Researcher: The target is a PAS domain-containing protein from Lachnospiraceae.

Target sequence: MIHMSSVLASIKQGILICNKEGKIVYFNDTYGKMLGKRLEEVAGMPISKLRPGAQVPQVLRKGRKKENILRTEGNQEYYTNIYPILENEILTGTISIVTTIDKEKRKTQKKETLQKRVREFEKKEIEEMLFLYGYDTEGKKKVAKELGISLATLYNKLSF

Starting minibinder: HRTEEELQEELEELLREFQRFLREVDRVLGEASPEEYAAWVRTQEEKFVRFVRVLAELQEIEAQ

Folding the sequences together gives this model.
């Protein structure tokens, strides 16, 4: 039988949970080692005080996820994905997932064509707005209007 | 493997669990020592693991 605590100890990604005020609720050991802090020492403190470049406040303000945020700390590179915890348009907090970047994967991504990069960016922007406005027909209409494109164009960009 | 629909249903359940958890955080922080708080929040780690896994599976579906 695999114990749940053993599975959690093997997670290589850093996990950070903040409340709606951007204050630290929880982080796992991987994230704590990156901060050089134990949870007991910093629970309830704003994450921005410990990491001034943290983008949790932006996610809380906009209610939209942010993915593939590149950051550098010493000789290590990390990317961070930050997700709002939303229910019925009420924002209650965020969860951040931090991953070490393999430099060989970064080289491979740079070989992608400009056209593919543009399409991926457009899709991510549309999906982020759909998360905010809703995935139903009314939400899609609002996203198309906000972006200044037709509903047909919106559908085309999502079909990739 | 689970379908995108099944994953979205689990994600919605997890978001409700997170809302309840975050409301409890305010109470526990006001009542517990830092060590008691940290011990309590670590008992909640199962939902964090489920959330990370659901997001990873959804990302795999999006990547084709």
């Amino acid at each position: 039988m695999i114990h749940m605590s053993s599975v959690l100890a093997s997670i290589k990604q850093g996990i950070l949970i903040c409340n709606k005020e951007g204050k630290i609720v929880y982080f796992n050991d991987t994230y704590g080692k990156m901060l050089g802090k134990r949870l007991e020492e910093v629970a309830g403190m704003p994450i921005s005080k410990l990491r001034p470049g943290a983008q949790v406040p932006q996610v809380l303000r906009k209610g939209r996820k942010k993915e593939n945020i590149l950051r550098t700390e010493g000789n290590q590179e990390y990317y961070t994905n930050i997700y709002p915890i939303l229910e019925n348009e009420i924002l209650t907090g965020t969860i951040s997932i931090v991953t070490t970047i393999d430099k060989e994967k970064r080289k491979t991504q740079k070989k992608e064509t400009l056209q593919k990069r543009v399409r991926e960016f457009e899709k991510k922007e549309i999906e982020e707005m759909l998360f905010l406005y809703g995935y139903d027909t009314e939400g899609k209409k609002k996203v198309a209007k906000e972006l200044g494109i037709s509903l047909a164009t919106l559908y085309n960009k999502l079909s990739f | 493997h689970r379908t995108e629909e099944e994953l979205q249903e689990e994600l919605e359940e997890l978001l409700r669990e997170f809302q309840r958890f975050l409301r409890e955080v305010d109470r526990v922080l006001g009542e517990a020592s830092p060590e008691e708080y940290a011990a309590w929040v670590r008992t909640q780690e199962e939902k964090f693991v489920r959330f990370v896994r659901v997001l990873a599976e959804l990302q795999e579906i999006e990547a084709q």

Modeller: Every structure and binding outcome here is computed rather than measured.

Researcher: What happens with E17D and Y37F?

Modeller: Binder Glu17 has no stable contact, while Tyr37 hydrogen-bonds to the target's Val25 backbone and rests against Ala43. The variant is expected to be a much weaker binder. No reliable pose emerges, possibly because phenylalanine lacks the bonding hydroxyl.

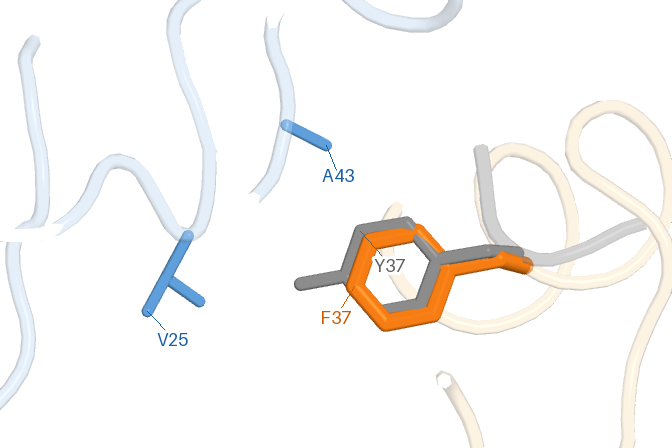
Y37F overlaid on the earlier pose, with the old side chain gray, the new orange, and target Val25 and Ala43 blue. Each close-up shows one of several predicted models, with close polar atoms joined by dashes; the description keeps to bonds found in a majority of the models.

Researcher: And L22F with V25L, in the first helix?

Modeller: Both original residues touch target Val25, and binder Leu22 also meets target Thr92. A much weaker binder is expected. The new leucine keeps its partner, while phenylalanine reaches target Ile17, Ile85, Thr92 and Gly93. The added bulk may disturb packing elsewhere.

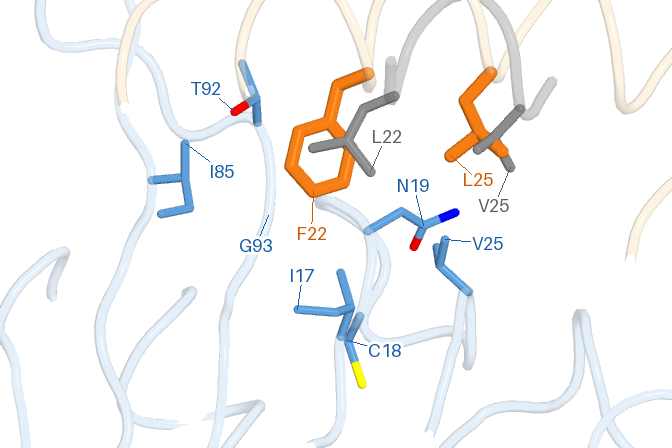
L22F and V25L near target Ile17, Val25, Ile85 and Thr92.

Researcher: What about L22I and V49L?

Modeller: Binder Leu22 lies against target Val25 and Thr92, and binder Val49 against target Leu8. This is expected to be a weaker binder. Isoleucine keeps only target Val25, and leucine just grazes target Ser10, suggesting that shape matters alongside hydrophobicity.

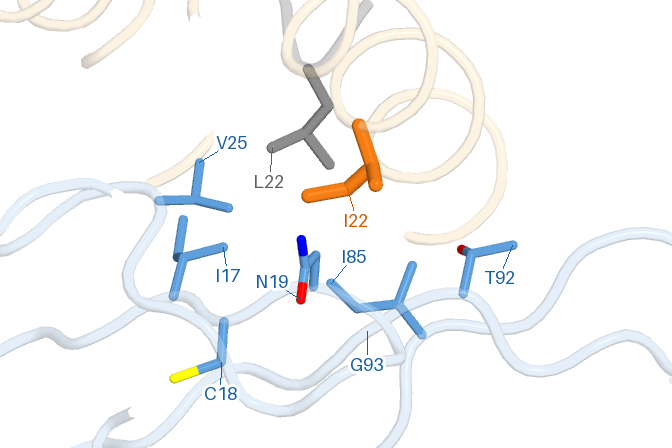
L22I near target Val25 and Thr92.

Researcher: F48A and L55Q, in the second helix?

Modeller: The phenylalanine covers target Ile17 and Tyr26, the leucine target Tyr83. Expect a far weaker binder. Alanine meets target Ile15, glutamine meets target Tyr83 and Ile97, and binder Glu45 loses its hydrogen bond to target Tyr26. Removing the ring probably leaves a hydrophobic gap.

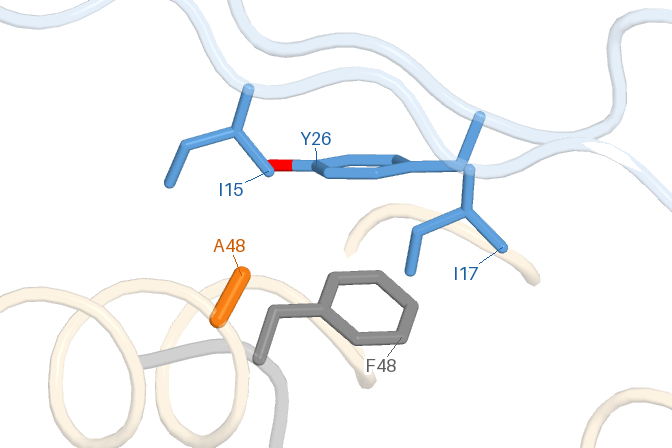
F48A beside target Ile15, Ile17 and Tyr26.

Researcher: How do Q19N and Y37I fare?

Modeller: The glutamine touches target Glu87 and Thr92, the tyrosine target Val25 and Ala43. The pair is expected to make a much weaker binder. Its placement is uncertain; both shorter side chains may fail to reach their partners.

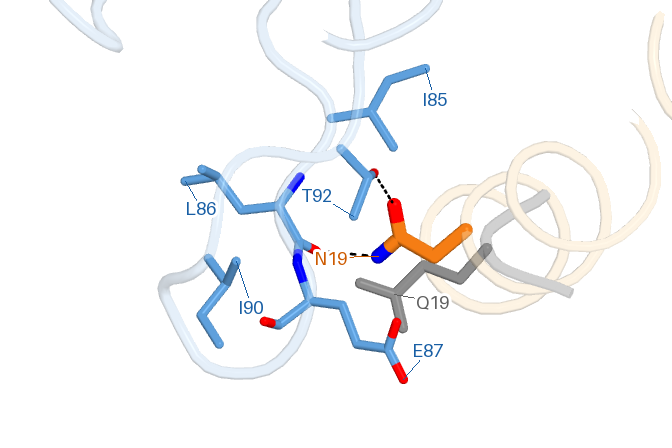
Q19N near target Glu87 and Thr92.

Researcher: Y37L with V52Y?

Modeller: Binder Tyr37 bonds to target Val25, and binder Val52 nestles against target Ile15 and Ile97. A far weaker binder is predicted, with no dependable pose. Leucine cannot make that bond, and the new tyrosine may crowd the isoleucines.

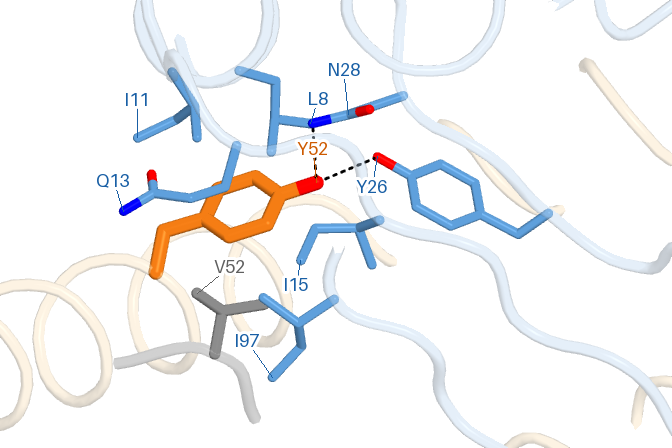
V52Y beside target Ile15 and Ile97.

Researcher: What do R42K and F48L do?

Modeller: The arginine forms a salt bridge with target Glu40, and the phenylalanine covers target Ile17 and Tyr26. This is expected to be a much weaker binder. Its pose is unresolved, so preserving charge and hydrophobicity seems insufficient without the original reach and shape.

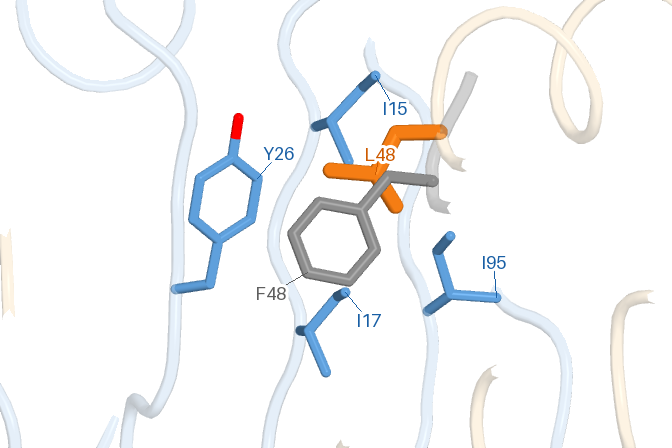
F48L near target Ile17 and Tyr26.

Researcher: And L22H with E62K?

Modeller: Binder Leu22 touches target Val25 and Thr92; binder Glu62 has no lasting partner. The expectation is a much weaker binder. Histidine meets target Asn19 and Thr92, while lysine stays unengaged. A polar ring may suit this partly hydrophobic spot poorly.

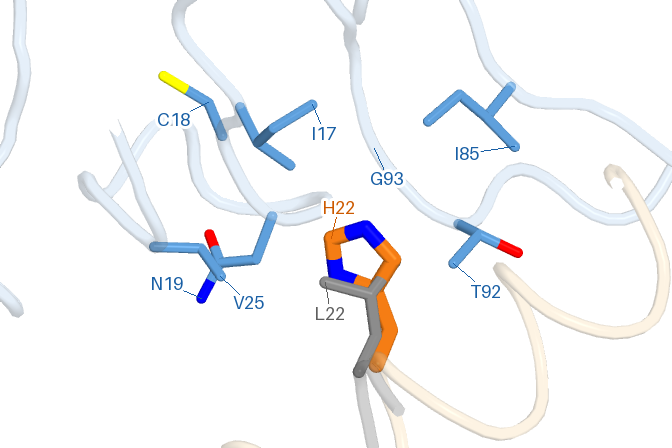
L22H near target Asn19, Val25 and Thr92.

Researcher: Q19E and V49P?

Modeller: The glutamine lies against target Glu87 and Thr92, the valine against target Leu8. Expect a far weaker binder, without a reliable pose. Glutamate could repel target Glu87, and proline could kink the second helix.

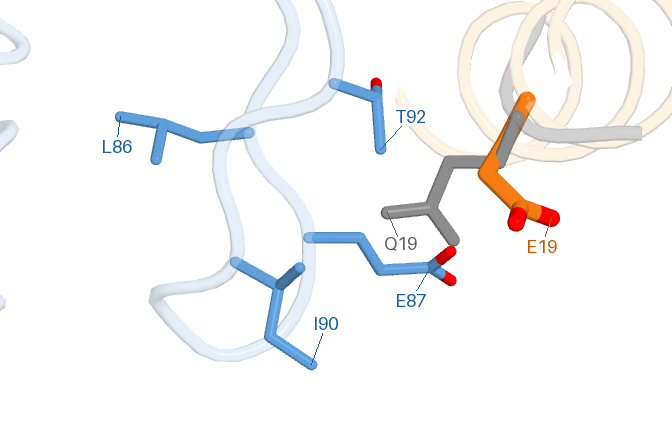
Q19E overlaid on the earlier pose, near target Glu87 and Thr92.

Researcher: What about E12D and Y37R?

Modeller: Binder Glu12 makes no consistent contact, whereas Tyr37 engages target Val25 and Ala43. The variant is expected to be a much weaker binder and cannot be placed confidently. Flexible, charged arginine probably substitutes poorly for the ring and hydroxyl.

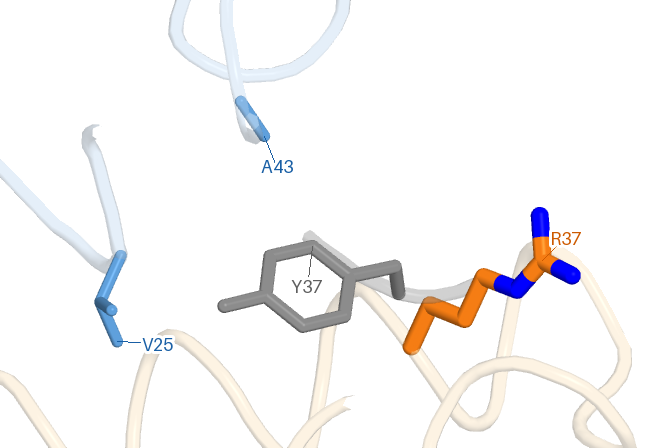
Y37R overlaid on the earlier pose, beside target Val25 and Ala43.

Researcher: And R53E with A56N?

Modeller: Binder Arg53 grazes target Val7, and binder Ala56 has no stable partner. This is expected to be a much stronger binder, and it replaces the start as the running best. Asparagine hydrogen-bonds to target Gln13, and glutamate skims target Ser6, Val7 and Ser10. The pose shifts: binder Gln19 bonds to the target's Leu86 backbone, and binder Arg23 meets target Glu87. These polar contacts plausibly help, though neither swap can be credited alone.

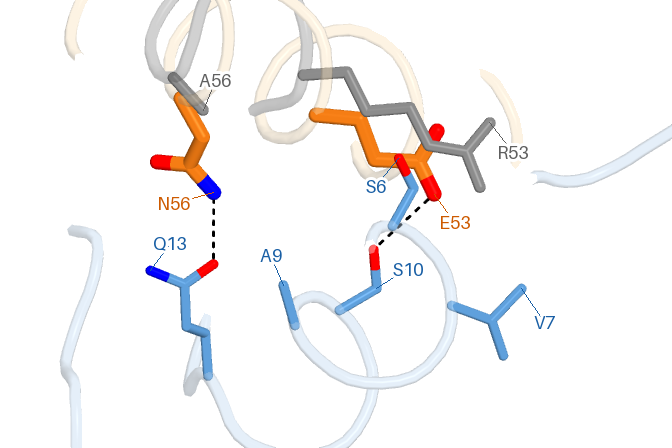
R53E and A56N near target Ser6, Val7, Ser10 and Gln13.

Researcher: From there, P34K and N56H?

Modeller: The proline brushes target Glu40, and the asparagine bonds to target Gln13. A much weaker binder is expected. Lysine contacts target Glu40 and bonds to the Ala43 backbone, but histidine has no steady partner. That loss, with others along the first helix, may outweigh the gain.

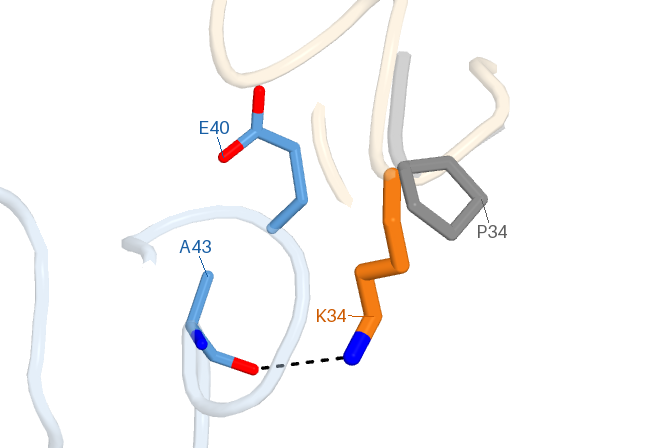
P34K beside target Glu40 and Ala43.

Researcher: R23M with Y37L?

Modeller: The arginine forms a salt bridge with target Glu87; the tyrosine holds target Val25 and Ala43. Expect a far weaker binder. Methionine only brushes target Thr92, and leucine target Ala43 and Gly44. Losing both salt bridge and backbone bond is the likely cost.

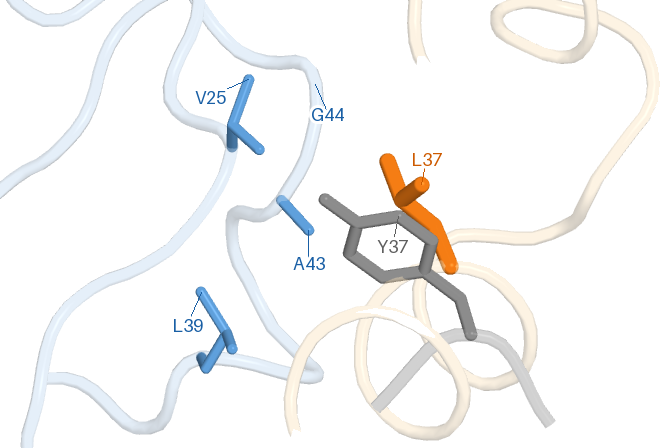
Y37L near target Val25, Ala43 and Gly44.

Researcher: How about D26L and Y37R?

Modeller: The aspartate hydrogen-bonds to target Asn19, the tyrosine to target Val25. The prediction is a much weaker binder with no settled pose, perhaps because both polar anchors are disrupted.

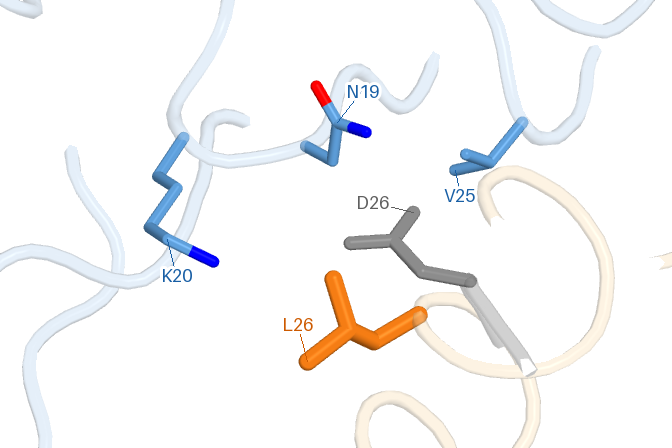
D26L overlaid on the earlier pose, near target Asn19 and Lys20.

Researcher: E45I and E53R?

Modeller: Binder Glu45 hydrogen-bonds to target Tyr26, while binder Glu53 skims target Ser6, Val7 and Ser10. This is expected to be a far weaker binder, of uncertain placement. Isoleucine cannot supply that bond, and restoring arginine may undo some of the earlier gain.

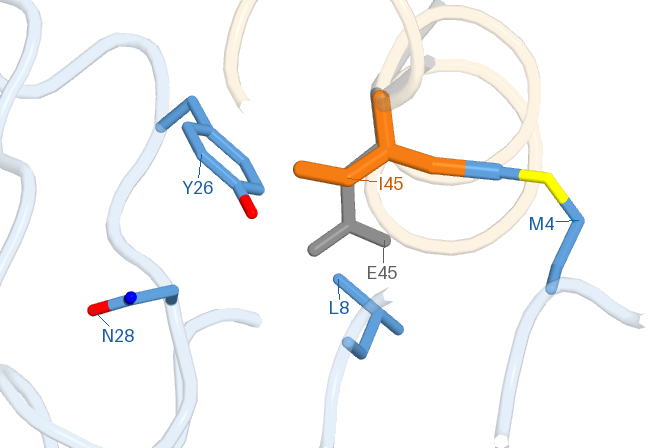
E45I beside target Tyr26 and Asn28.

Researcher: What do L22S and P34K do?

Modeller: The leucine now rests on target Ile85 and Thr92, and the proline brushes target Glu40. A much weaker binder is expected. The pose shifts, lysine again engages target Glu40 and Ala43, and serine scarcely reaches target Thr92. Serine is probably too small and polar, though lysine may also contribute.

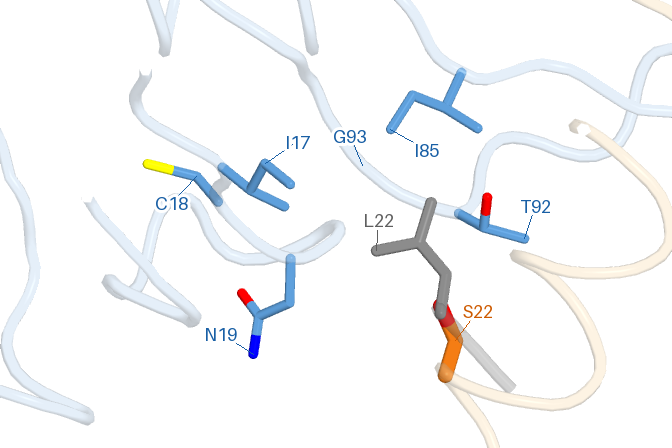
L22S near target Ile85 and Thr92.

Researcher: And F18L with V49I?

Modeller: The phenylalanine contacts target Ile17, Ile85 and Ile95; the valine grazes target Ser10 and Ile15. The variant is expected to be a stronger binder and becomes the running best. Leucine keeps only target Ile85, but binder Ile49 and Val52 both gain target Ile11. Better hydrophobic cover of that loop residue may explain the improvement.

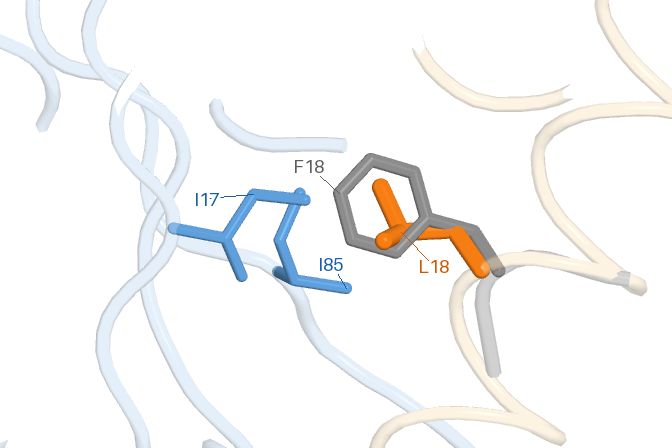
F18L near target Ile17 and Ile85, with the old binder overlaid on the new pose.

Researcher: What about L18F and V54L?

Modeller: Binder Leu18 touches target Ile85, and binder Val54 has no regular contact. Expect a much weaker binder. Phenylalanine adds target Ile17 and the new leucine stays unengaged, but binder Gln19, Arg23 and Asp26 lose contacts. The ring may displace the first helix, although V54L could act indirectly.

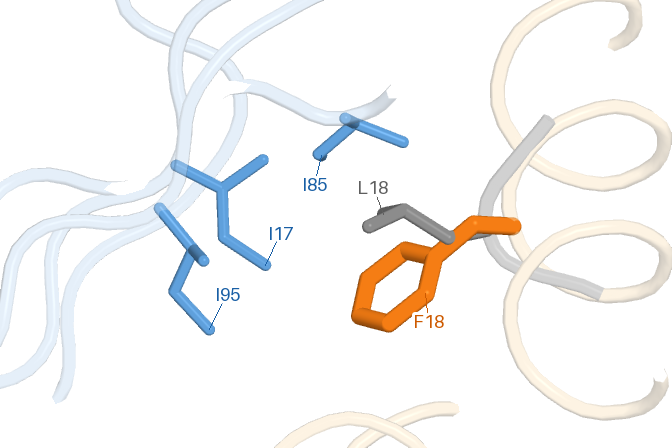
L18F near target Ile17, Ile85 and Ile95, with the old binder overlaid on the new pose.

Researcher: F21W with R42H?

Modeller: The phenylalanine sits against target Val25, and the arginine now skims target Phe27, Asp29 and Leu39. This is expected to be a weaker binder. Tryptophan keeps target Val25, and histidine grazes target Tyr26 and Phe27. Packing against target Ile11 disappears, which may account for the decline.

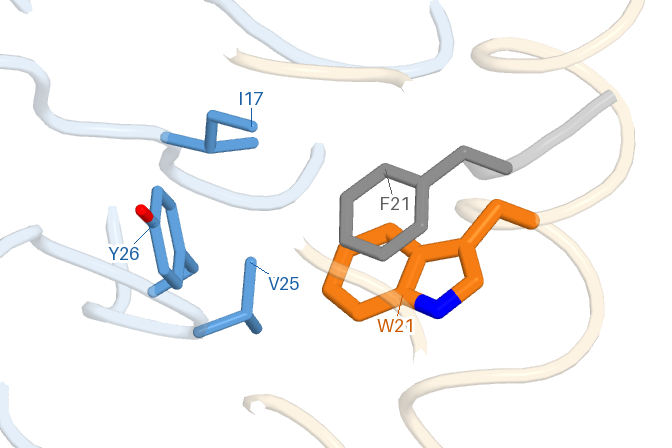
F21W beside target Ile17, Val25 and Tyr26.

Researcher: Which design is best overall?

Modeller: The one carrying F18L, V49I, R53E and A56N. It is expected to be a much stronger binder than the start, with a confidently predicted interface.

Its sequence: HRTEEELQEELEELLRELQRFLREVDRVLGEASPEEYAAWVRTQEEKFIRFVEVLNELQEIEAQ

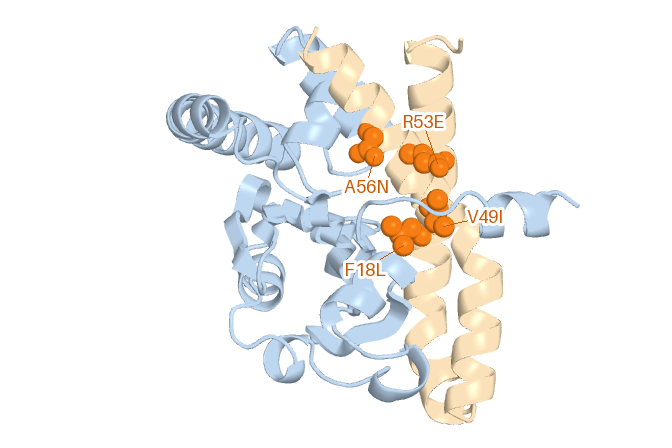
The final complex, with the target pale blue, the binder pale orange and the changed side chains as orange spheres.

Researcher: What does this target want from a binder?

Modeller: The predictions favor fitted hydrophobic side chains over its strands: binder Leu18 and Leu22 on target Ile85, binder Phe48 on target Ile17 and Tyr26, and binder Val52 on target Ile15 and Ile97. Binder Ile49 extends that cover to target Ile11.

They also favor polar anchors: binder Tyr37 and Gln19 bonding to the target backbone, binder Arg23 pairing with target Glu87, and binder Asp26, Glu45 and Asn56 bonding to target Asn19, Tyr26 and Gln13, respectively.

Because the swaps come in pairs, individual effects remain inferences. Still, the predictions argue against replacing binder Tyr37 or Leu22, shrinking Phe48, enlarging Val52, removing those anchors or putting proline mid-helix.